We began with a nanobody of 122 residues, set against a VOC domain-containing protein.

The target sequence: MPVTGPDFVSLQVRDLDAAQAFYEQYLGLVRSQAGPPHAVVFETKPIAFALRDVVPGTDLASVAQPGIGAAIWLHGTGVQAIHDALVADGHTIVSAPVDGPFGRTFTFADPDGYHVTLHDRA

The starting nanobody: QVQLQESGGGLVQPGGSLTLSCAASGYIDSDSPDGWFRQAPGKENEGVAAIMISIGYTTYADSVKGRFTISRDNAKDTVYLRMNSLKPEDTAIYYCASQVENPRTGEFTLYWGQGTQVTVSS

Predicted structure:
């Protein structure tokens, strides 16, 4: 099979330092020590998840919901606690938590407006 | 609004097989996670298997991996649970569920079937 599947996901963000801090603080992601200066690569499984500076020619500032048409689902533990911390600090919850087929599931909007769904069933 | 109807439950001997069906009606959006849950006497409701309908991605509780298979027949809007190598501890009321996203608000609503009894005993 020549193509083995998705290998990494990279999000363009308006403020790399702010976005890095958000994902580290609320989702507990750990930055890889090796990486280019215009990106933050997190040590995630099964594939790498990364943030990067906006590419010249991309008008991210005019986009209310970047990544529309793609579903970003991240697996983790402590999903309710993450939700509660986001609410306490005034961040946007797109869908409140439910106990669905993929476990406790909710969707938030990150600082750039990406919709990210967390769930706790592996 | 979504209505779910389970069928296929019954009495089976240990080591036997059963296939449950969950027929959906009133379903408008096919991008919903679906799943099977079970409740044994005196126990909490337990997620058994889940499928992301749109892409066919599946996951299972550890207690049923290798024995149970969730699948979907898109032509019939029906989700199945094929249960092999049944054990007395699989005895429970089995419920199908659908986590439907409201496309206008992003809110999830969890719809449930009425349940079908599976009894595994000699």
């Amino acid at each position: 099979m020549p193509v083995t599947g998705p290998d990494f996901v990279s999000l363009q963000v308006r403020d790399l330092d702010a976005a890095q801090a958000f994902y580290e603080q609320y989702l507990g992601l750990v930055r890889s020590q090796a990486g280019p200066p215009h990106a933050v690569v997190f040590e995630t499984k099964p594939i790498a998840f990364a943030l990067r500076d906006v590419v010249p020619g991309t008008d991210l500032a005019s986009v209310a919901q970047p990544g529309i048409g793609a579903a970003i689902w991240l697996h983790g533990t402590g999903v309710q606690a993450i939700h509660d911390a986001l609410v306490a600090d005034g961040h946007t919850i797109v869908s409140a938590p439910v106990d669905g087929p993929f476990g406790r599931t909710f969707t938030f909007a990150d600082p750039d407006g990406y919709h990210v769904t967390l769930h706790d069933r592996a | 609004q979504v209505q779910l109807q389970e069928s296929g439950g019954g009495l089976v001997q240990p080591g036997g097989s059963l296939t449950l069906s969950c027929a959906a009606s009133g379903y408008i959006d096919s991008d919903s996670p679906d799943g099977w849950f079970r409740q044994a006497p005196g126990k909490e409701n337990e997620g058994v298997a889940a499928i992301m309908i749109s892409i066919g991605y599946t996951t299972y509780a550890d207690s049923v991996k290798g024995r149970f298979t969730i699948s979907r027949d898109n032509a019939k809007d029906t989700v199945y649970l094929r249960m092999n190598s049944l054990k007395p501890e699989d005895t429970a009321i089995y419920y199908c569920a659908s986590q439907v996203e409201n496309p206008r608000t992003g809110e999830f609503t969890l719809y449930w079937g009425q349940g079908t009894q599976v009894t595994v005993s000699s």

Every structure and outcome here was computed rather than measured, with the effect of each swap inferred from a predicted complex. Residues are numbered sequentially along each chain, without an antibody numbering scheme.

The nanobody sat over a target loop running from Val94 to Phe102. Binder Pro33, Ala50, Met52, Tyr57 and Thr59 surrounded target Phe102, and Pro33 and Met52 also reached target Trp73 on a strand. Binder Pro33, Phe37, Ala50 and Gln99 met target Pro101. From CDR3, Gln99 and Phe108 rested on target Val98, Phe108 on Ser95, and Leu110 on Gly100. At the target's tail, binder Gly47 made a backbone hydrogen bond to Arg121, and Thr59 bonded to the backbone of Ala122.

This was our first template, meaning the best design so far, on which each new design was built and against which it was judged.

## Design 1: two arginines and a leucine

In our computational screen, Y57R+G106R+F108L was predicted to leave binding about unchanged. In CDR2, Arg57 only grazed target Phe102, where the tyrosine had packed. In CDR3, Arg106 reached target His115, while Leu108 traded the phenylalanine's packing on target Ser95 and Val98 for a backbone hydrogen bond to Ser95. Binder Gln99 also lost Val98. Gains and losses may have cancelled, and we kept the template.

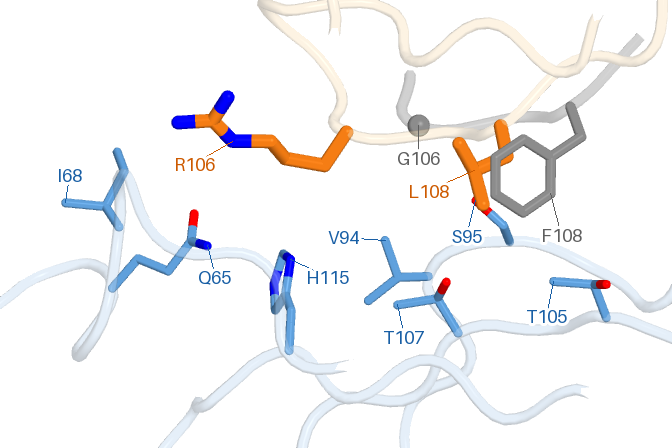
F108L and G106R near target Val94, Ser95, Thr105 and His115, with old side chains in gray, new ones in orange and target residues in blue. Here and below, any dashes link polar atoms that lie close in one sampled model; some don't hold up in repeat predictions, and the text doesn't count them.

## Design 2: an amide at 101

We looked next at E101Q, and the predicted call was no real change. Neither glutamate nor glutamine at this CDR3 position held a steady target contact, so removing the charge had little to act on. Binder Phe108 lost its packing on target Ser95 at no evident cost. The swap was set aside.

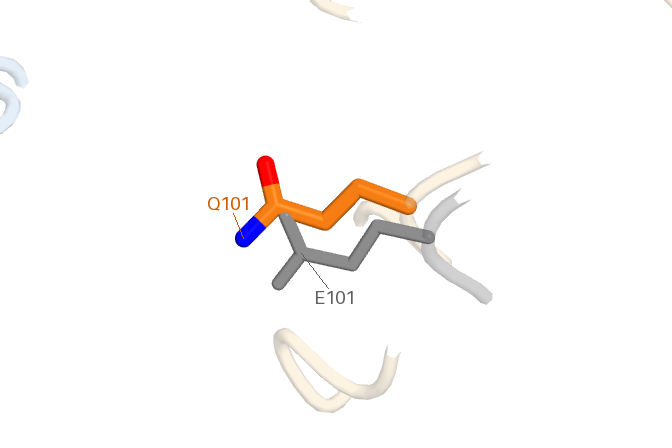
E101Q, with no target residue close enough to be drawn.

## Design 3: the hydroxyl at 57

Variant Y57F was classed as preserving predicted affinity. The phenylalanine packed against target Phe102 just as the tyrosine had, which suggests that the ring made this contact and the hydroxyl added little. The template kept its tyrosine.

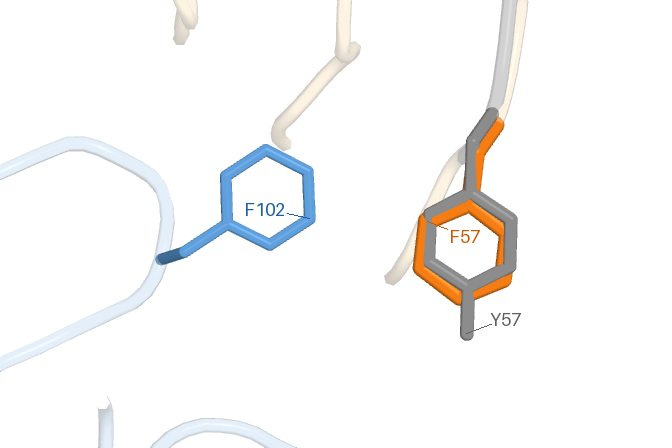
Y57F beside target Phe102.

## Design 4: a ring at 52

When M52Y was modeled, the complex was destabilized. Binder Met52, in CDR2, had lain against both target Trp73 and Phe102, and with tyrosine there the nanobody had no reliable placement. A flexible methionine can mold itself between two aromatic rings, whereas a broad, rigid tyrosine probably could not fit. Met52 stayed.

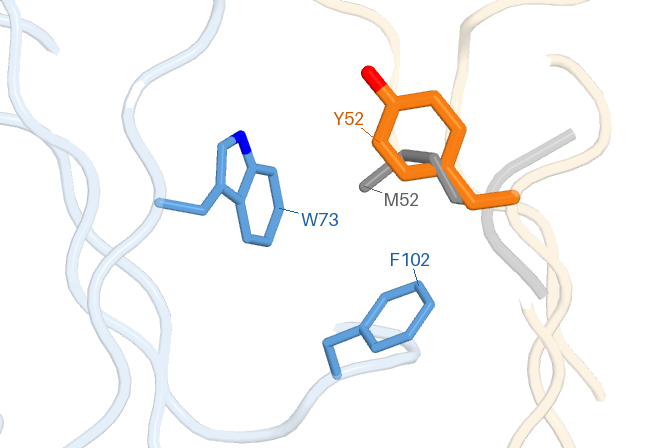
M52Y with target Trp73 and Phe102.

## Design 5: a lysine at 103

The binder carrying P103K roughly matched the template in predicted binding. This CDR3 position made no lasting contact with the target as either proline or lysine, and the loop apparently tolerated both the added charge and the freer backbone. We did not adopt the swap.

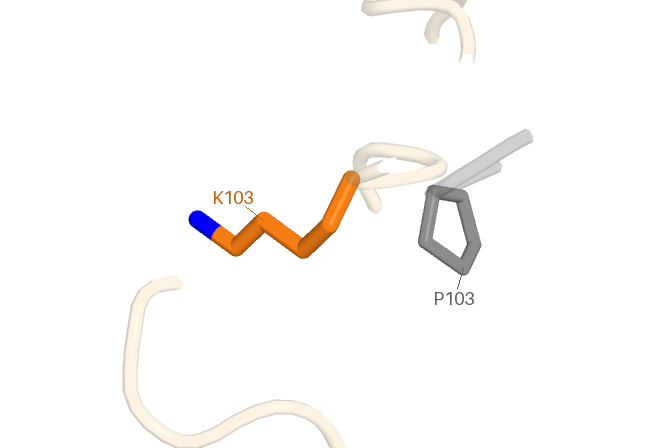
P103K, with no target residue near enough to appear.

## Design 6: a proline at 51

With I51P, the binder was predicted to hold the target less tightly. Binder Ile51 had only brushed target Phe102, yet the variant gave no dependable pose. The cause may have been indirect: proline lacks a backbone amide hydrogen and could distort the stretch that presents Ala50 and Met52 to the target. We kept the isoleucine.

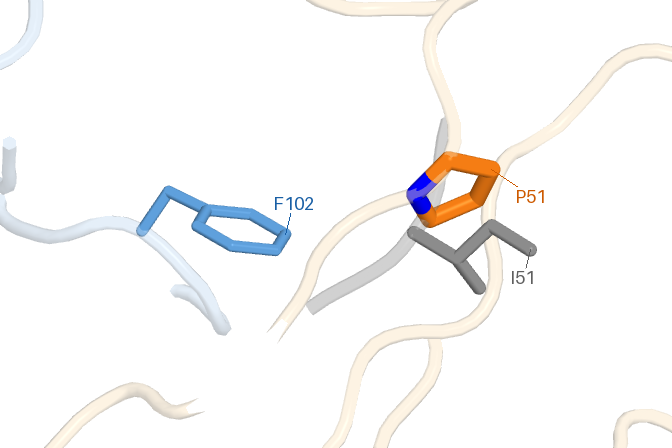
I51P near target Phe102.

## Design 7: leucine alone at 108

F108L by itself was predicted to weaken binding. The binder's phenylalanine had covered target Ser95 and Val98, and with the smaller leucine the complex could not be placed with confidence. The broad ring seemed to matter here. The same swap had been tolerated in design 1, so its companions there, perhaps Arg106 with its extra contact, may have compensated. Phe108 remained.

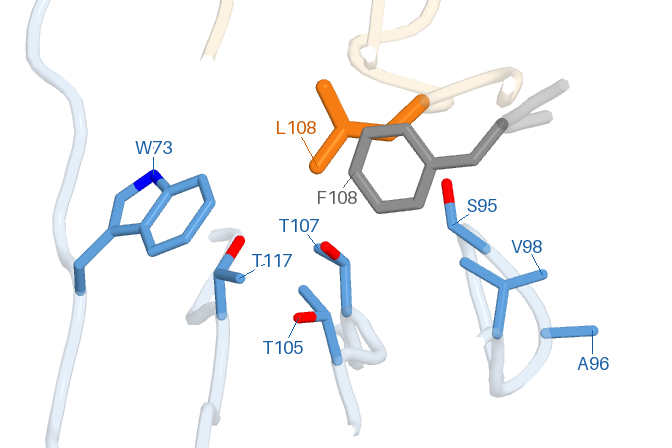
F108L among target Ser95, Ala96, Val98 and Thr105.

## Design 8: a tyrosine and two acids

For G35Y+T105E+L110D, the predicted call was reduced binding, and no convincing pose emerged. In the template, binder Gly35 had skimmed target Pro101, Thr105 had skimmed Val94, and Leu110 had packed on Gly100. Tyrosine may have crowded the proline, or the acids may have been poorly suited to largely nonpolar surroundings. We could not separate these possibilities, and none of the swaps went forward.

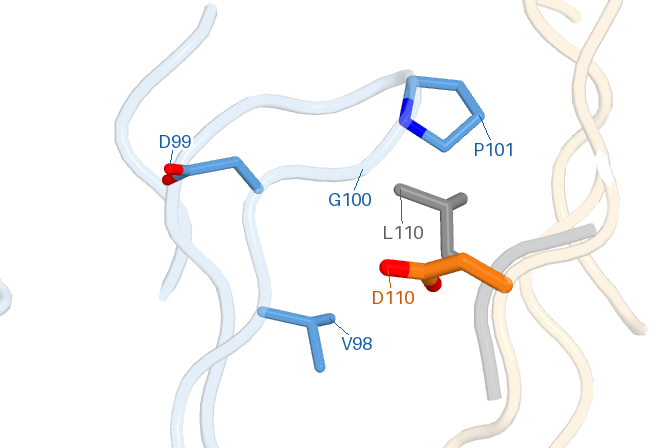
L110D, laid onto the earlier design's pose, near target Val98, Asp99, Gly100 and Pro101.

## Design 9: positions 33, 104 and 106

Variant P33A+R104K+G106L was predicted to enhance affinity. In CDR1, Ala33 kept the proline's contacts with target Pro101 and Phe102 but gave up Trp73. Binder position 104 stayed clear of the target. Leu106 packed on target Val94 and made a backbone hydrogen bond to Ser95, where glycine had hardly touched either, and binder Phe108 gained target Thr105.

Covering a valine with a leucine is an appealing explanation, but no design isolated it. All three swaps entered the new template.

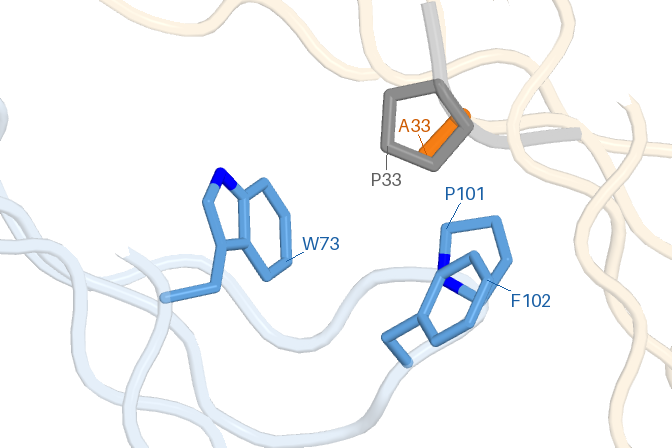
P33A with target Trp73, Pro101 and Phe102.

## Design 10: positions 33, 108 and 110

When A33P+F108L+L110A was modeled, the complex was strongly destabilized and had no trustworthy pose. The design restored the binder's original proline beside target Pro101 and Phe102, removed the ring lying on Ser95, Val98 and Thr105, and shortened Leu110, by now only loosely touching Asp99 through Pro101. Design 7 made F108L a suspect, though the others may have contributed. The template stood.

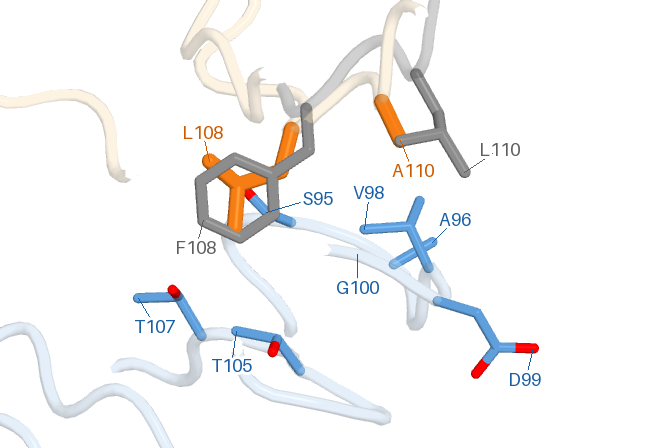
F108L and L110A near target Ser95, Val98, Gly100 and Thr105.

## Design 11: positions 57, 107 and 108

The binder carrying Y57F+E107M+F108E fell far below the template in predicted binding, without settling into a credible pose. Y57F had been harmless earlier, and binder Glu107 had only lightly touched target Val94 and Ser95. The likeliest problem was therefore Glu108, which put a charge where a ring had covered target Val98 and its neighbors, though that swap was never tested alone. We carried nothing forward.

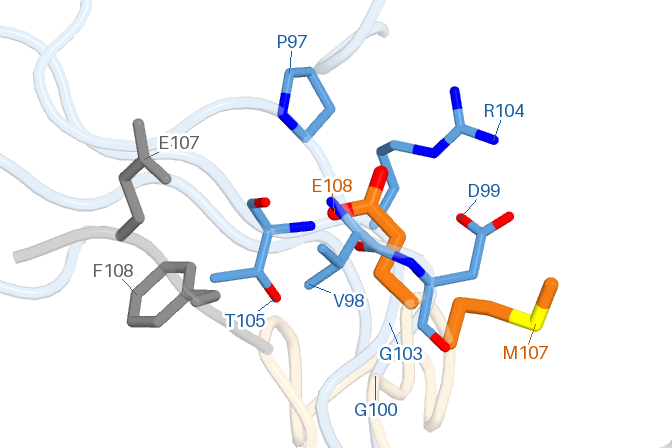
F108E and E107M, laid onto the earlier design's pose, near target Pro97, Val98, Asp99 and Thr105.

## Design 12: a valine at 110

With L110V, the binder was expected to bind more tightly. The leucine had made only glancing contact with target Asp99, Gly100 and Pro101, whereas valine packed against Val98. A compact, branched side chain evidently nested better against this loop while remaining nonpolar. This single swap gave us the next template.

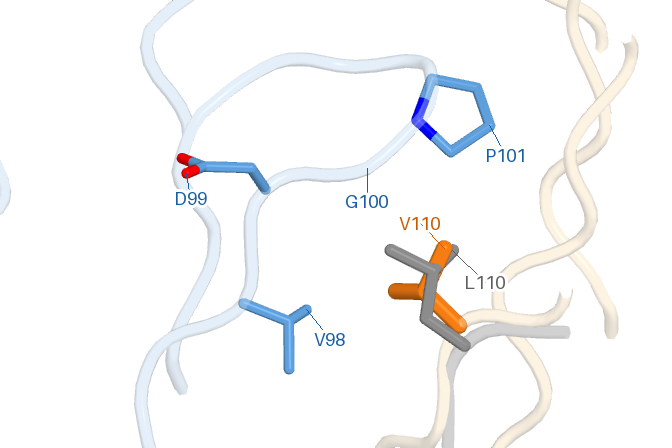
L110V beside target Val98, Asp99, Gly100 and Pro101.

## Design 13: a leucine at 32

Our screen predicted that S32L would strengthen binding. The CDR1 serine had made no steady contact, but leucine reached target Trp73, whose broad indole ring suits a hydrophobic partner. CDR1 thus regained a contact it had lost in design 9, and binder Gln99 also picked up packing on target Pro101. Leu32 joined the template.

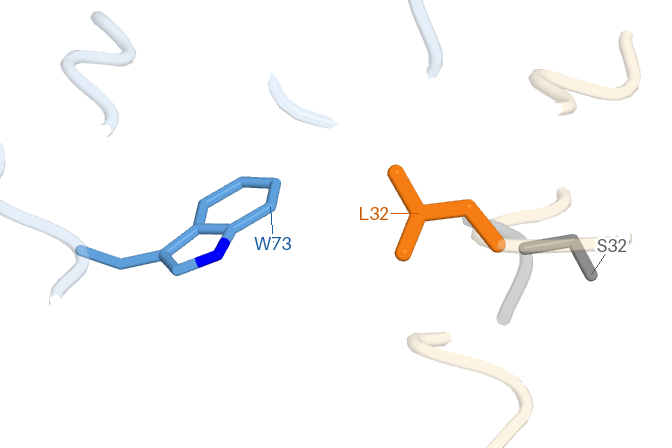
S32L beside target Trp73.

## Design 14: position 101 revisited

We looked at E101Q again, and the predicted call was enhanced binding. In this template, binder Glu101 grazed target Ser95, and glutamine turned that into a hydrogen bond. Binder Thr59 also gained packing on target Arg121.

The same swap had done nothing in design 2. The intervening changes had presumably brought this position within reach of the serine, where an amide could either donate or accept a bond. We kept Gln101.

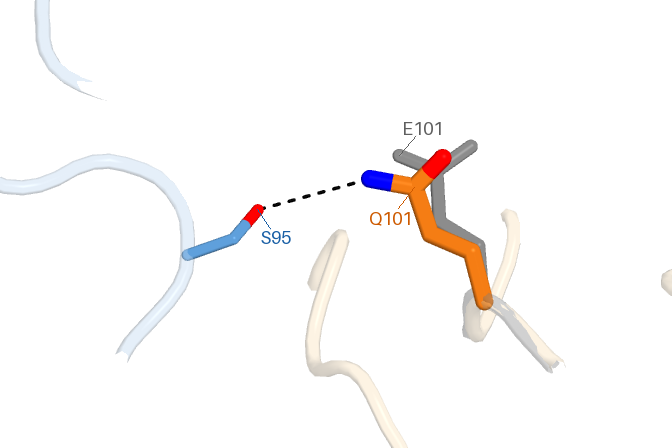
E101Q with target Ser95.

## Design 15: two tyrosines and a methionine

Variant D34Y+L106M+F108Y was predicted to lower affinity. Binder position 34 still only brushed target Pro101, and Met106 reproduced the leucine's contacts with Val94 and Ser95. Tyr108 kept the ring's packing on target Ser95, Val98, Thr105 and Phe106, and even added a hydrogen bond to Thr107. The only contact lost was between binder Thr59 and target Arg121, so the contacts did not readily explain the decline. The template was unchanged.

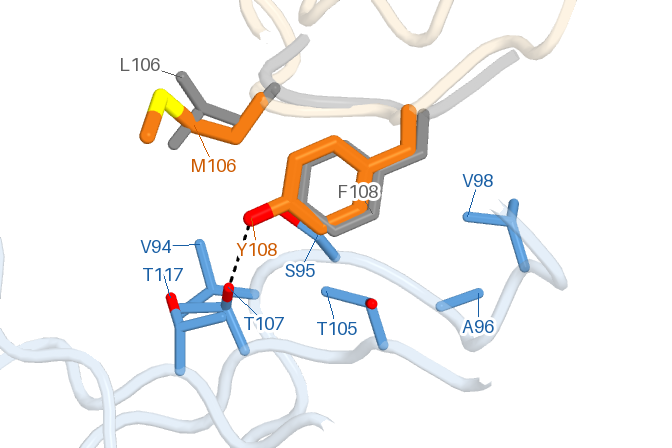
F108Y and L106M near target Val94, Ser95, Val98, Thr105 and Thr107.

## Design 16: positions 53, 103 and 107

When I53V+P103K+E107Q was modeled, the complex was stabilized. Binder positions 53 and 103 had no steady target contact before or after. Gln107 formed hydrogen bonds to the backbone of target Val94 and Ala96, where glutamate had held nothing in this template. An amide can donate to backbone carbonyls, which a carboxylate cannot, so this swap was a plausible contributor, although it was not isolated.

Elsewhere, binder Thr59 regained its bond to target Ala122 and Gln99 its packing on Val98, while Phe37 lost target Gly100 and Phe108 lost Phe106. All three swaps were kept.

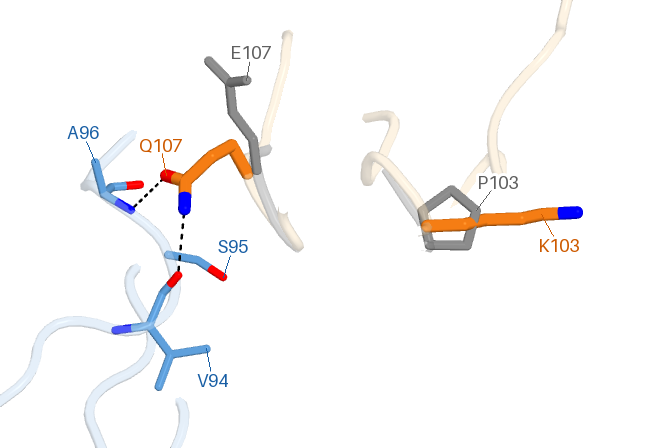
E107Q and P103K, with target Val94, Ser95 and Ala96.

## What the predictions favored

Design 16 was the best overall, with a confidently modeled interface and far better predicted binding than the start. It carried S32L+P33A+I53V+E101Q+P103K+R104K+G106L+E107Q+L110V.

Its sequence: QVQLQESGGGLVQPGGSLTLSCAASGYIDSDLADGWFRQAPGKENEGVAAIMVSIGYTTYADSVKGRFTISRDNAKDTVYLRMNSLKPEDTAIYYCASQVQNKKTLQFTVYWGQGTQVTVSS

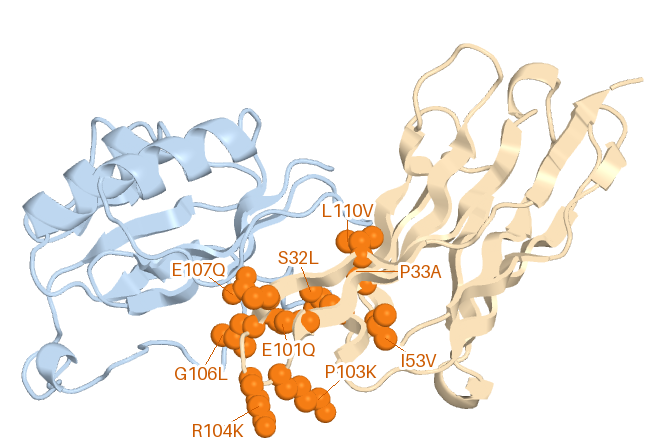
The whole final complex, with the target in pale blue, the binder in pale orange and the side chains that differ from the start as orange spheres.

The predictions favored a largely nonpolar cradle for target Trp73, Pro101 and Phe102. The binder supplied it with leucine at 32, small alanines at 33 and 50, Phe37, flexible methionine at 52, either aromatic ring at 57, and Thr59, which also bonded to the target's tail.

Along target Val94 to Val98, they favored phenylalanine at binder position 108 and compact valine at 110, with Gln99 alongside. Leucine at 106 and glutamine at 107 fitted this edge too, though each arrived with other swaps. Glutamine at 101 helped only once the surrounding interface had changed.

They argued against tyrosine at 52, proline at 51 and shrinking Phe108 without compensation. Less certainly, they argued against acids at 108 or 110, where this target appeared to prefer close, nonpolar packing.